The target was the DUF1122 domain-containing protein from an Actinomycetes bacterium; the sequence used may be one domain of it.

Target sequence: MRFLERRPGRAAGEARVVIADDRGAPVAHGLWFSGRPGRGLRPWADLVVTDHAVIADVVSELGPGGSIMVAYGGDETERALRRRVPPPATPLGLVLLEAGCRWFKDWYYPEGGREGGTKLQGTIPLDASRRVRAEAALAEEIDRFLEASPRPEDRGRARAALEILGRAGQRR

Starting binder sequence: MKLEILEKKFPLGYEADAEEVLNYMYENGIISEEEYERLKRIIKEKGYEYAVITLTESDKYVKVFFYRAEEPEDFEPFVIKND

Every structure and every outcome here was computed, and no experiment stands behind any statement about binding.

Step 1 made two edits in binder loops, Y14F/E73D. Computed binding stayed about level, so the baseline was kept. In the baseline, binder Tyr14 packed against target Ala12 and Arg36, and Phe14 did the same without its hydroxyl. Binder Glu73 had sat among target Gly65, Trp103, Thr123, Leu126 and Arg130, with a salt bridge to Arg130. Asp73 kept that salt bridge and its side chain hydrogen-bonded to the backbone of Leu126, but of the packing only Trp103 remained. Binder Glu71 also formed a salt bridge with Arg130. The new polar contacts may have offset the lost packing, though with two edits made together neither effect could be separated.

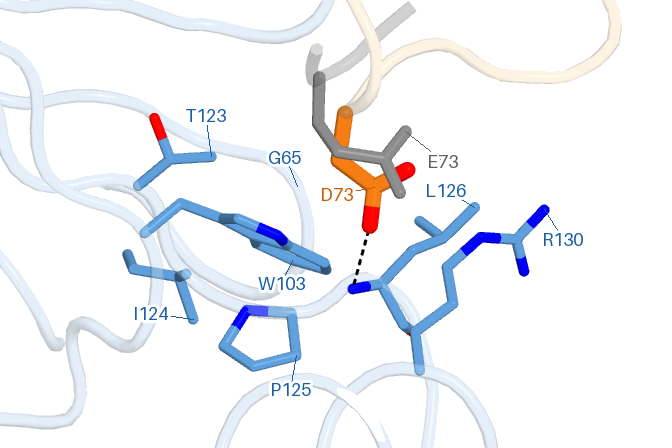
Close-up of the E73D edit, old side chain in gray, new one in orange and target residues in blue, including Trp103, Leu126 and Arg130. These views use one predicted model apiece and draw its polar contacts as dashes; the text follows the consensus of the predictions, so the two can differ.

Step 2 made the edit L12Q, in the loop after the binder's first helix. The edited binder was predicted to bind more weakly, and the baseline stayed. Leu12 had packed on target Arg10 and Ala11, while its backbone paired with the backbone of Ala12. Gln12 still lay against Arg10 and Ala11, but the backbone pairing was gone. So were contacts elsewhere in the binder: Leu3 and Glu7 both lost Arg10, and Thr56 lost Tyr109. The likeliest reason is that losing the backbone pairing loosened this edge of the interface.

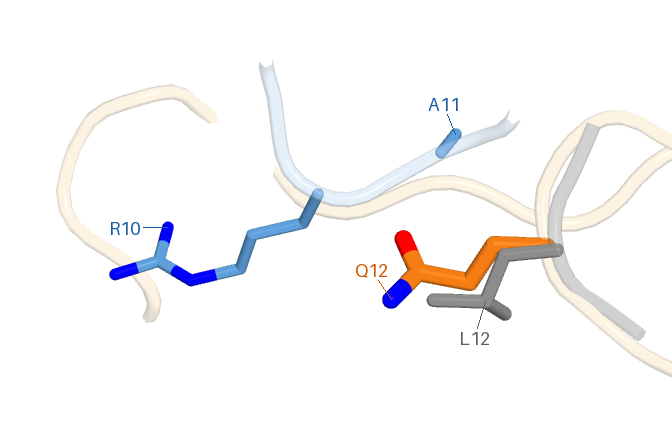
Close-up of the L12Q edit beside target Arg10 and Ala11.

Step 3 edited two neighbors in the loop between the binder's first two strands, E57L/S58T. Predicted binding barely moved, and the baseline was kept. The backbone of residue 57 went on hydrogen-bonding to target Arg16, and Leu57 packed on Gly30 and Leu31 just as Glu57 had. Thr58 reached target Glu115, where Ser58 had made no lasting contact. Binder Tyr61 moved from Tyr109 to Gly112, and Leu3 and Thr56 each lost a contact. A backbone hydrogen bond does not depend on the side chain's charge, which may be why so much of this loop's contact survived.

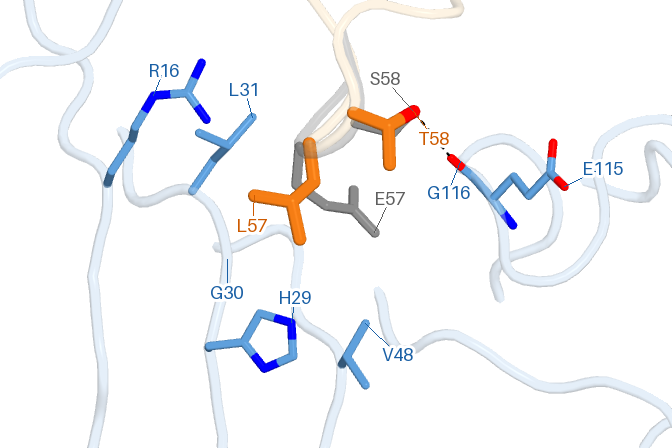
Close-up of the E57L/S58T edits near target Arg16, Gly30, Leu31 and Glu115.

Step 4 returned to the loop position 73 with the edit E73R. Computed binding went down, and the baseline stayed. Glu73 had held a salt bridge to target Arg130 and packed on four other residues around it. Arg73 only brushed Thr123. Binder Thr56 and Tyr61, some distance away, also lost their packing on Tyr109, and Tyr61 lost Pro110 as well. The probable cause is plain electrostatics: a positive side chain was placed where the target already presents a positive one.

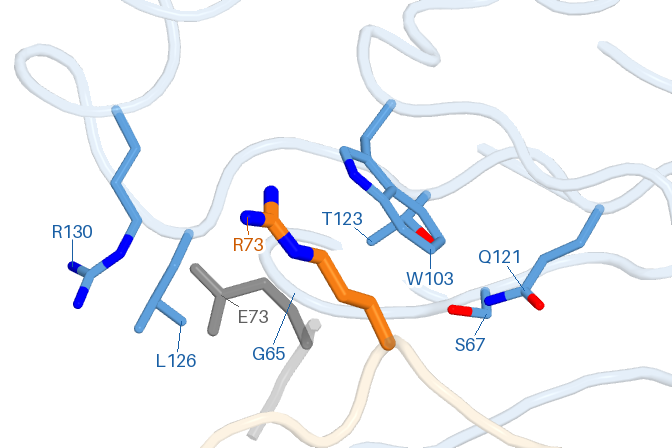
Close-up of the E73R edit with target Trp103, Thr123, Leu126 and Arg130.

Step 5 made the edit Y67F, in the binder's second strand. The prediction came out about the same, so the baseline did not change. Tyr67 had packed on target Gly40 and Leu41; Phe67 kept Leu41 and lost Gly40. Binder Glu15 picked up a salt bridge with Arg36, while Glu73 lost Thr123 and Val79 lost Pro110. The aromatic ring, common to both side chains, probably supplied most of what this position gave.

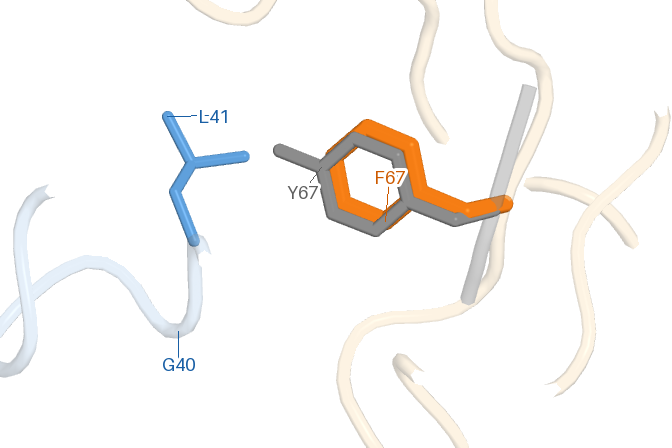
Close-up of the Y67F edit against target Gly40 and Leu41.

Step 6 made the edit V79L, in the binder's third strand. The new binder was predicted to bind more tightly, and it became the baseline. Val79 had packed on target Tyr109 and Pro110. Leu79 held on to Tyr109 and exchanged Pro110 for Gly117. Elsewhere, Glu57 gained a hydrogen bond to His29 and Tyr61 gained Gly112, while Leu3, Thr56 and Tyr61 each lost one packing contact. The count of contacts hardly changed, so the gain may come from the longer greasy side chain filling space beside Tyr109 more fully.

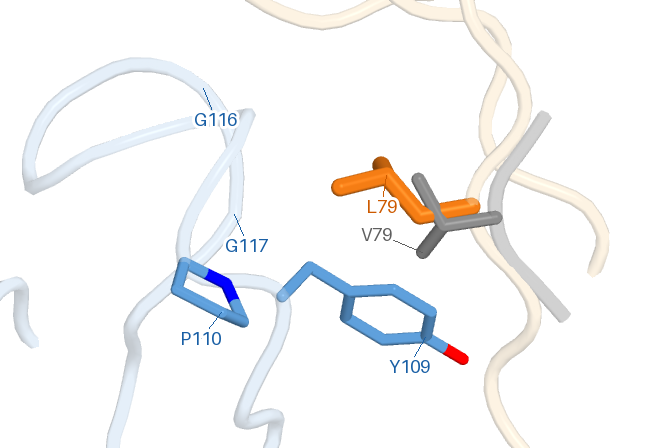
Close-up of the V79L edit with target Tyr109, Pro110 and Gly117.

Step 7, on the baseline now carrying Leu79, made the edit L55W in the first strand. Computed binding fell, and the baseline was kept. Leu55 had packed on target Arg10 alone. Trp55 packed on both Arg10 and Arg16 and hydrogen-bonded to Glu14, and other binder residues gained contacts too: Leu3 on Arg10, Glu57 on Leu31 and Pro72 on Gly40. The contacts therefore do not explain the drop. One possibility is that so large a side chain fitted this spot only at some cost that a contact list does not show.

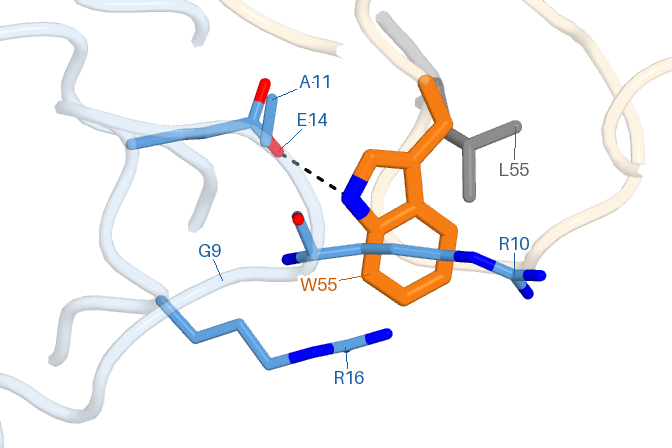
Close-up of the L55W edit among target Arg10, Glu14 and Arg16.

Step 8 made the edit K63R, in the second strand. The predicted outcome was much the same, and the baseline stood. Lys63 had made a salt bridge with target Asp46 and packed on Trp107. Arg63 did both and added packing on Trp44. Nearby loops also gained contacts, among them a salt bridge from binder Asp59 to Arg10. Both side chains carry the positive charge that Asp46 pairs with, which probably accounts for the even result.

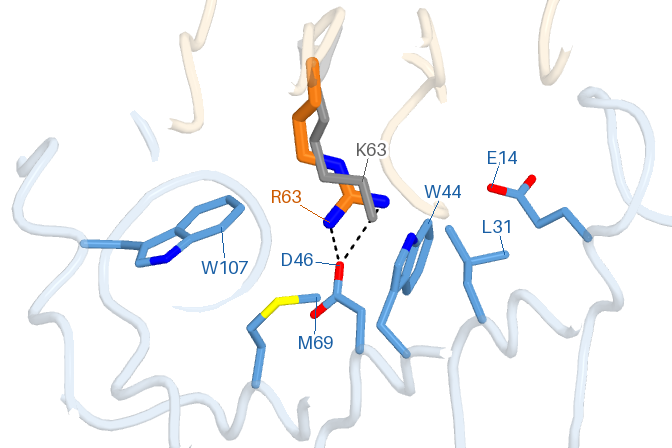
Close-up of the K63R edit near target Trp44, Asp46 and Trp107.

Step 9 tried the edit E73D by itself, on the Leu79 baseline. This time the binder was predicted to bind more weakly, and the baseline stayed. Glu73 had packed on target Trp103, Thr123 and Leu126 and bridged to Arg130. Asp73 kept the salt bridge, gained Gly65 and a side-chain hydrogen bond to the backbone of Leu126, and lost Thr123. In the same model Glu57 exchanged its hydrogen bond to His29 for a salt bridge with Lys119. The shorter acid may simply have filled the pocket less well, but the contacts are mixed and the case is not firm.

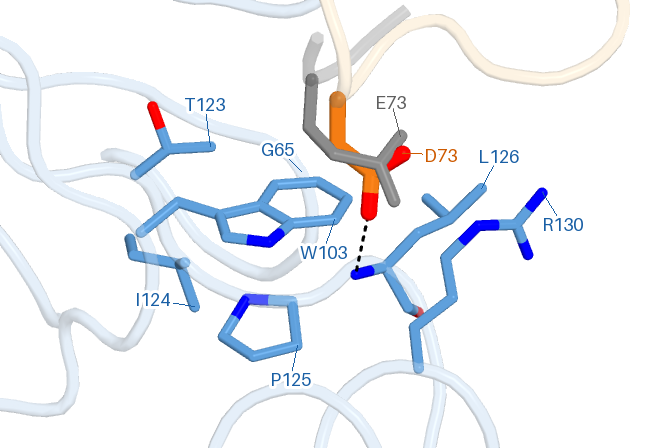
Close-up of the E73D edit with target Gly65, Trp103, Leu126 and Arg130.

Step 10 made the edit F78M, in the third strand. Computed binding went down, and the baseline was kept. Phe78 had only grazed target Tyr109, and Met78 only grazed Trp107. The one other change was that binder Tyr61 lost its packing on Gly112. Such small shifts do not account for the result. Phe78 may matter more inside the binder than at the interface, but the contacts cannot show that.

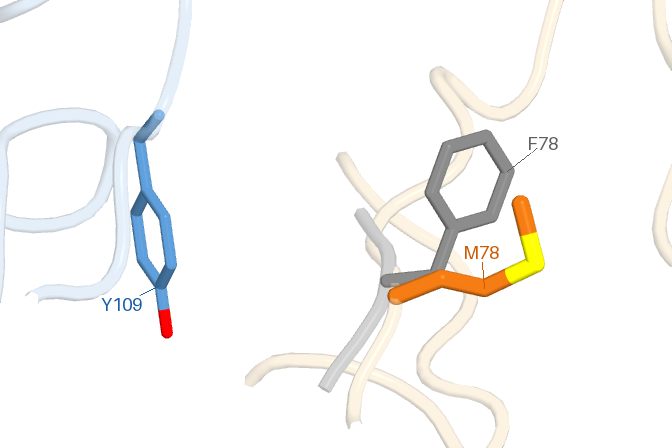
Close-up of the F78M edit near target Tyr109.

Step 11 came back to loop position 12 with the edit L12I. Predicted binding dropped sharply, and the baseline stayed. Leu12 still packed on target Arg10 and Ala11 and paired backbone to backbone with Ala12. With Ile12 the modelling no longer settled on a reliable placement of the binder, so there were no new contacts to compare. Isoleucine is as greasy as leucine and the same size, so neither property explains the loss. Its branch lies closer to the backbone, which may have disturbed the loop.

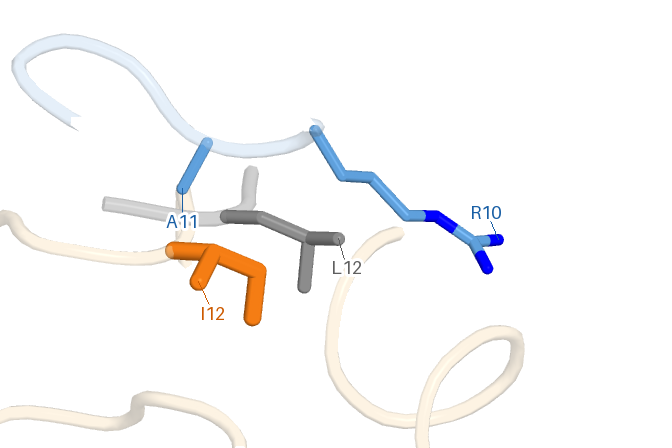
Close-up of the L12I edit beside target Arg10 and Ala11.

Step 12 made the edit E76D, at the start of the third strand. There was no real change in predicted binding, and the baseline was kept. Glu76 had formed a salt bridge with target Lys105, and Asp76 formed it too. The backbone of neighboring Phe75 gained a hydrogen bond to Lys105. The negative charge was preserved, which fits the level outcome.

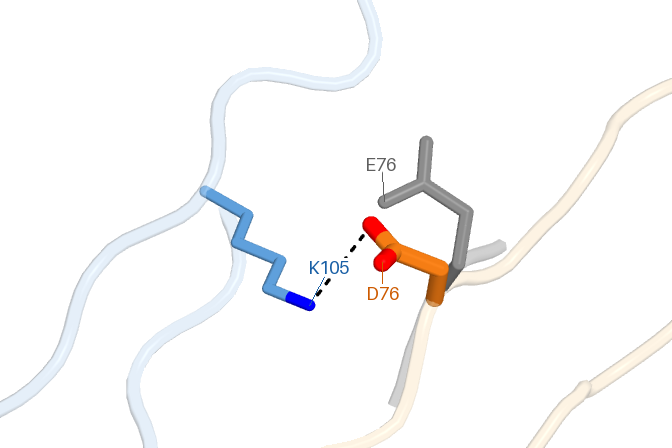
Close-up of the E76D edit with target Lys105.

Step 13 tried position 55 again with the edit L55K. The binder was predicted to bind more weakly, and the baseline stood. Leu55 had packed on target Arg10. Lys55 kept that packing and added a salt bridge with Glu14, but its positive charge also came close to Arg16. Binder Glu15 gained contact with Arg39, and Leu3 with Arg10. Repulsion from Arg16 may have outweighed the new salt bridge. It cannot be the whole story of this position, since the uncharged Trp55 had fared poorly as well.

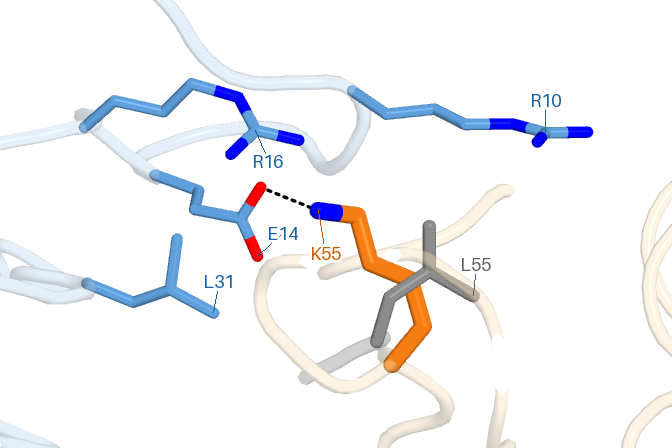
Close-up of the L55K edit among target Arg10, Glu14 and Arg16.

Step 14 made two edits, E7W/I53H, in the first helix and the first strand. Computed binding went down, and the baseline stayed. Glu7 had made a salt bridge with target Arg10, and Ile53 had just touched Ala11; neither Trp7 nor His53 held any lasting contact. Gains elsewhere, including a salt bridge from binder Asp59 to Arg10 and packing of Tyr61 on Pro110, did not make up for it. The lost charge pairing at Arg10 is a plausible cause, but the two edits were never separated.

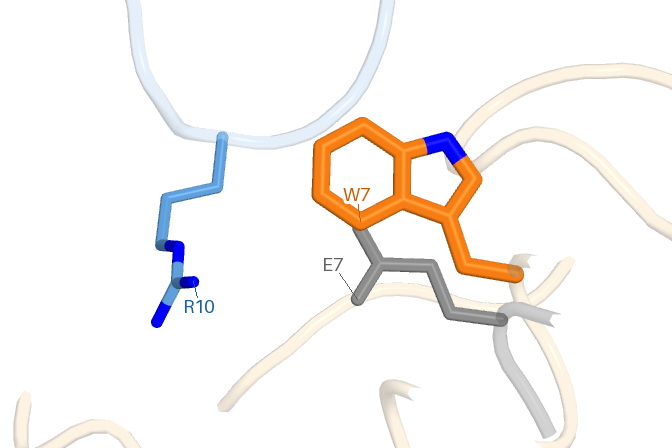
Close-up of the E7W edit near target Arg10.

Step 15 made the edit F65Y, in the second strand. Predicted binding held about steady, and the baseline was kept. Phe65 had packed on target Leu41, Trp44, Met69 and Trp107. Tyr65 kept all of these but Leu41. Binder Glu15 gained a salt bridge with Arg36 and packing on Arg39, and Tyr67 lost Gly40. Keeping an aromatic ring among the target's tryptophans probably preserved most of the packing.

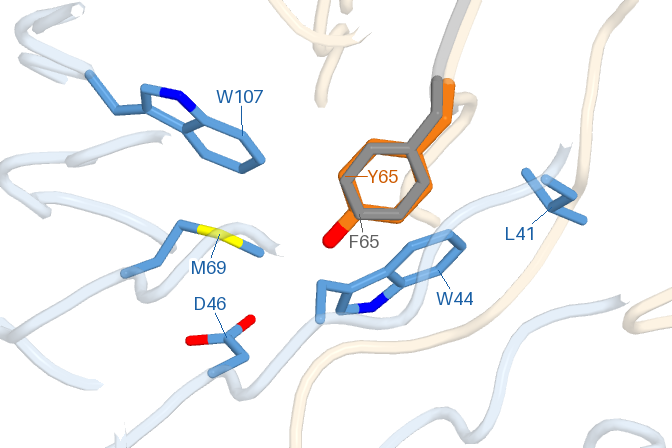
Close-up of the F65Y edit with target Leu41, Trp44, Met69 and Trp107.

Step 16 made the edit E76W, at the same third-strand position as E76D. The computed result was again about the same, and the baseline did not change. The salt bridge between Glu76 and target Lys105 disappeared, and Trp76 packed on Lys105 instead. Glu57 also gained packing on Leu31. A broad aromatic face lying on the lysine may have made up for the lost charge pairing.

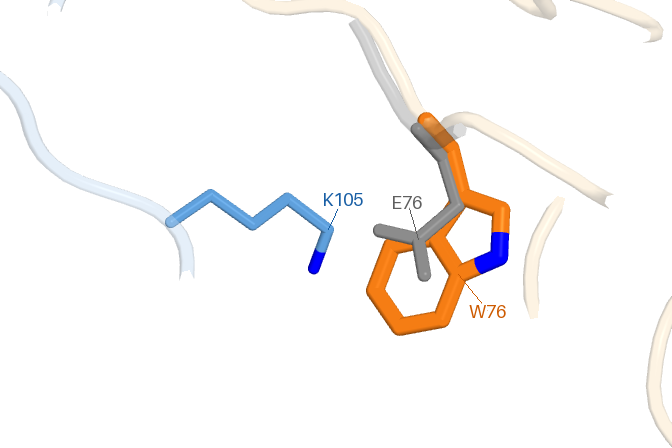
Close-up of the E76W edit with target Lys105.

Step 17 made two edits, E57I/F65Q, in the loop after the first strand and in the second strand. The pair was predicted to bind more tightly and became the baseline. Glu57 had packed on target His29 and Gly30 and hydrogen-bonded to His29, with its negative charge close to that of Glu115. Ile57 packed on Gly30, Leu31, Asp46 and Glu115, and the backbone bond to Arg16 remained. Gln65, by contrast, gave up nearly all of Phe65's packing and merely skimmed Trp44. Relief of the like charges near Glu115 may have helped, but the pair was not split, so neither edit can be credited alone.

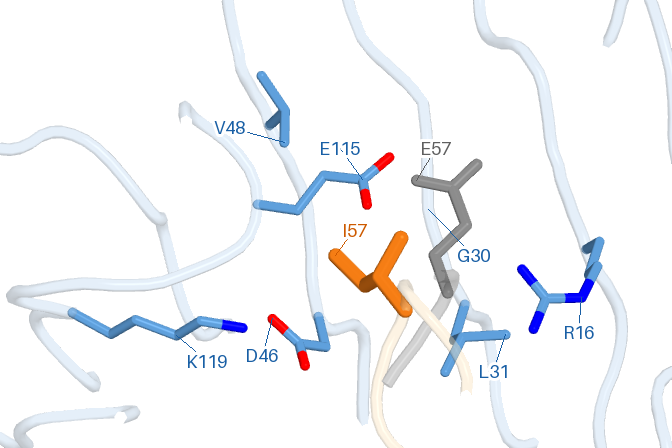
Close-up of the E57I edit with target Gly30, Leu31, Asp46 and Glu115.

Step 18, on the baseline now carrying Leu79, Ile57 and Gln65, made the edit P77Q in the third strand. Computed binding went up, and the edited binder became the baseline. Pro77 had packed on target Trp107. Gln77 kept that packing and added a hydrogen bond to Tyr109. Binder Lys63 also gained a hydrogen bond to Tyr109, and Gln65 one to Trp44. The likely reason is that glutamine's amide can form hydrogen bonds that proline's side chain cannot.

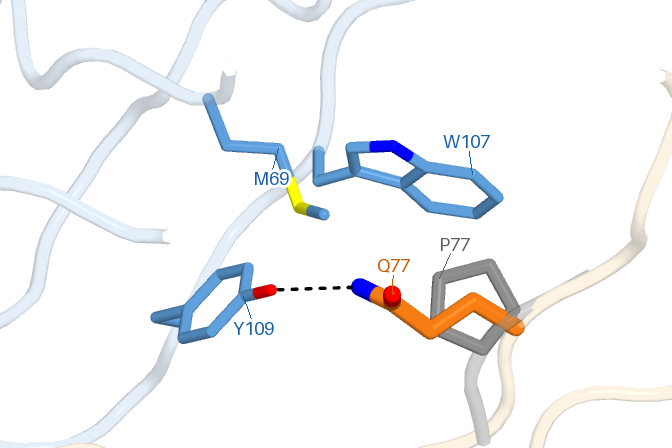
Close-up of the P77Q edit with target Trp107 and Tyr109.

The best design overall was this last one, carrying E57I, F65Q, P77Q and V79L. It was predicted to bind far more tightly than the starting binder, in a confidently modelled complex.

Final binder sequence: MKLEILEKKFPLGYEADAEEVLNYMYENGIISEEEYERLKRIIKEKGYEYAVITLTISDKYVKVQFYRAEEPEDFEQFLIKND

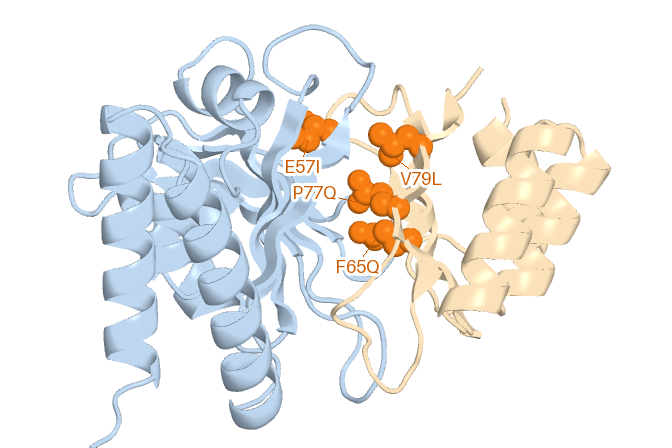
The whole final complex, target in pale blue and binder in pale orange, with the side chains that differ from the start shown as orange spheres.

Taken together, the predictions favor a binder that meets this target's mix of charged, aromatic and greasy surface with a matching side chain at each place. At the edge formed by target Arg10, Ala11 and Ala12, they favor leucine at binder position 12; glutamine did worse and isoleucine much worse, so greasiness alone is not enough. Next to it, leucine at position 55 did better than either tryptophan or lysine, even though both made more contacts.

Near target Arg130, position 73 calls for an acid. Arginine there was unfavorable, and glutamate looks safer than aspartate, which was level when paired with Y14F but worse alone. Position 63 wants a positive charge facing Asp46, and lysine and arginine served equally. Position 76, facing Lys105, tolerated glutamate, aspartate and tryptophan alike.

Around target Tyr109 and Trp107, the predictions favor leucine at position 79 and glutamine at position 77, which combines packing with hydrogen bonding. Position 67 accepted tyrosine or phenylalanine against Leu41. At position 57, isoleucine belonged to a favorable pair and leucine to a neutral one, so a greasy side chain is acceptable there, but its own benefit is unproven. The same doubt covers glutamine at position 65, where phenylalanine and tyrosine were about equal.

What to avoid is positive charge beside Arg130 or Arg16, changes to Leu12, and judging an edit by its number of contacts alone.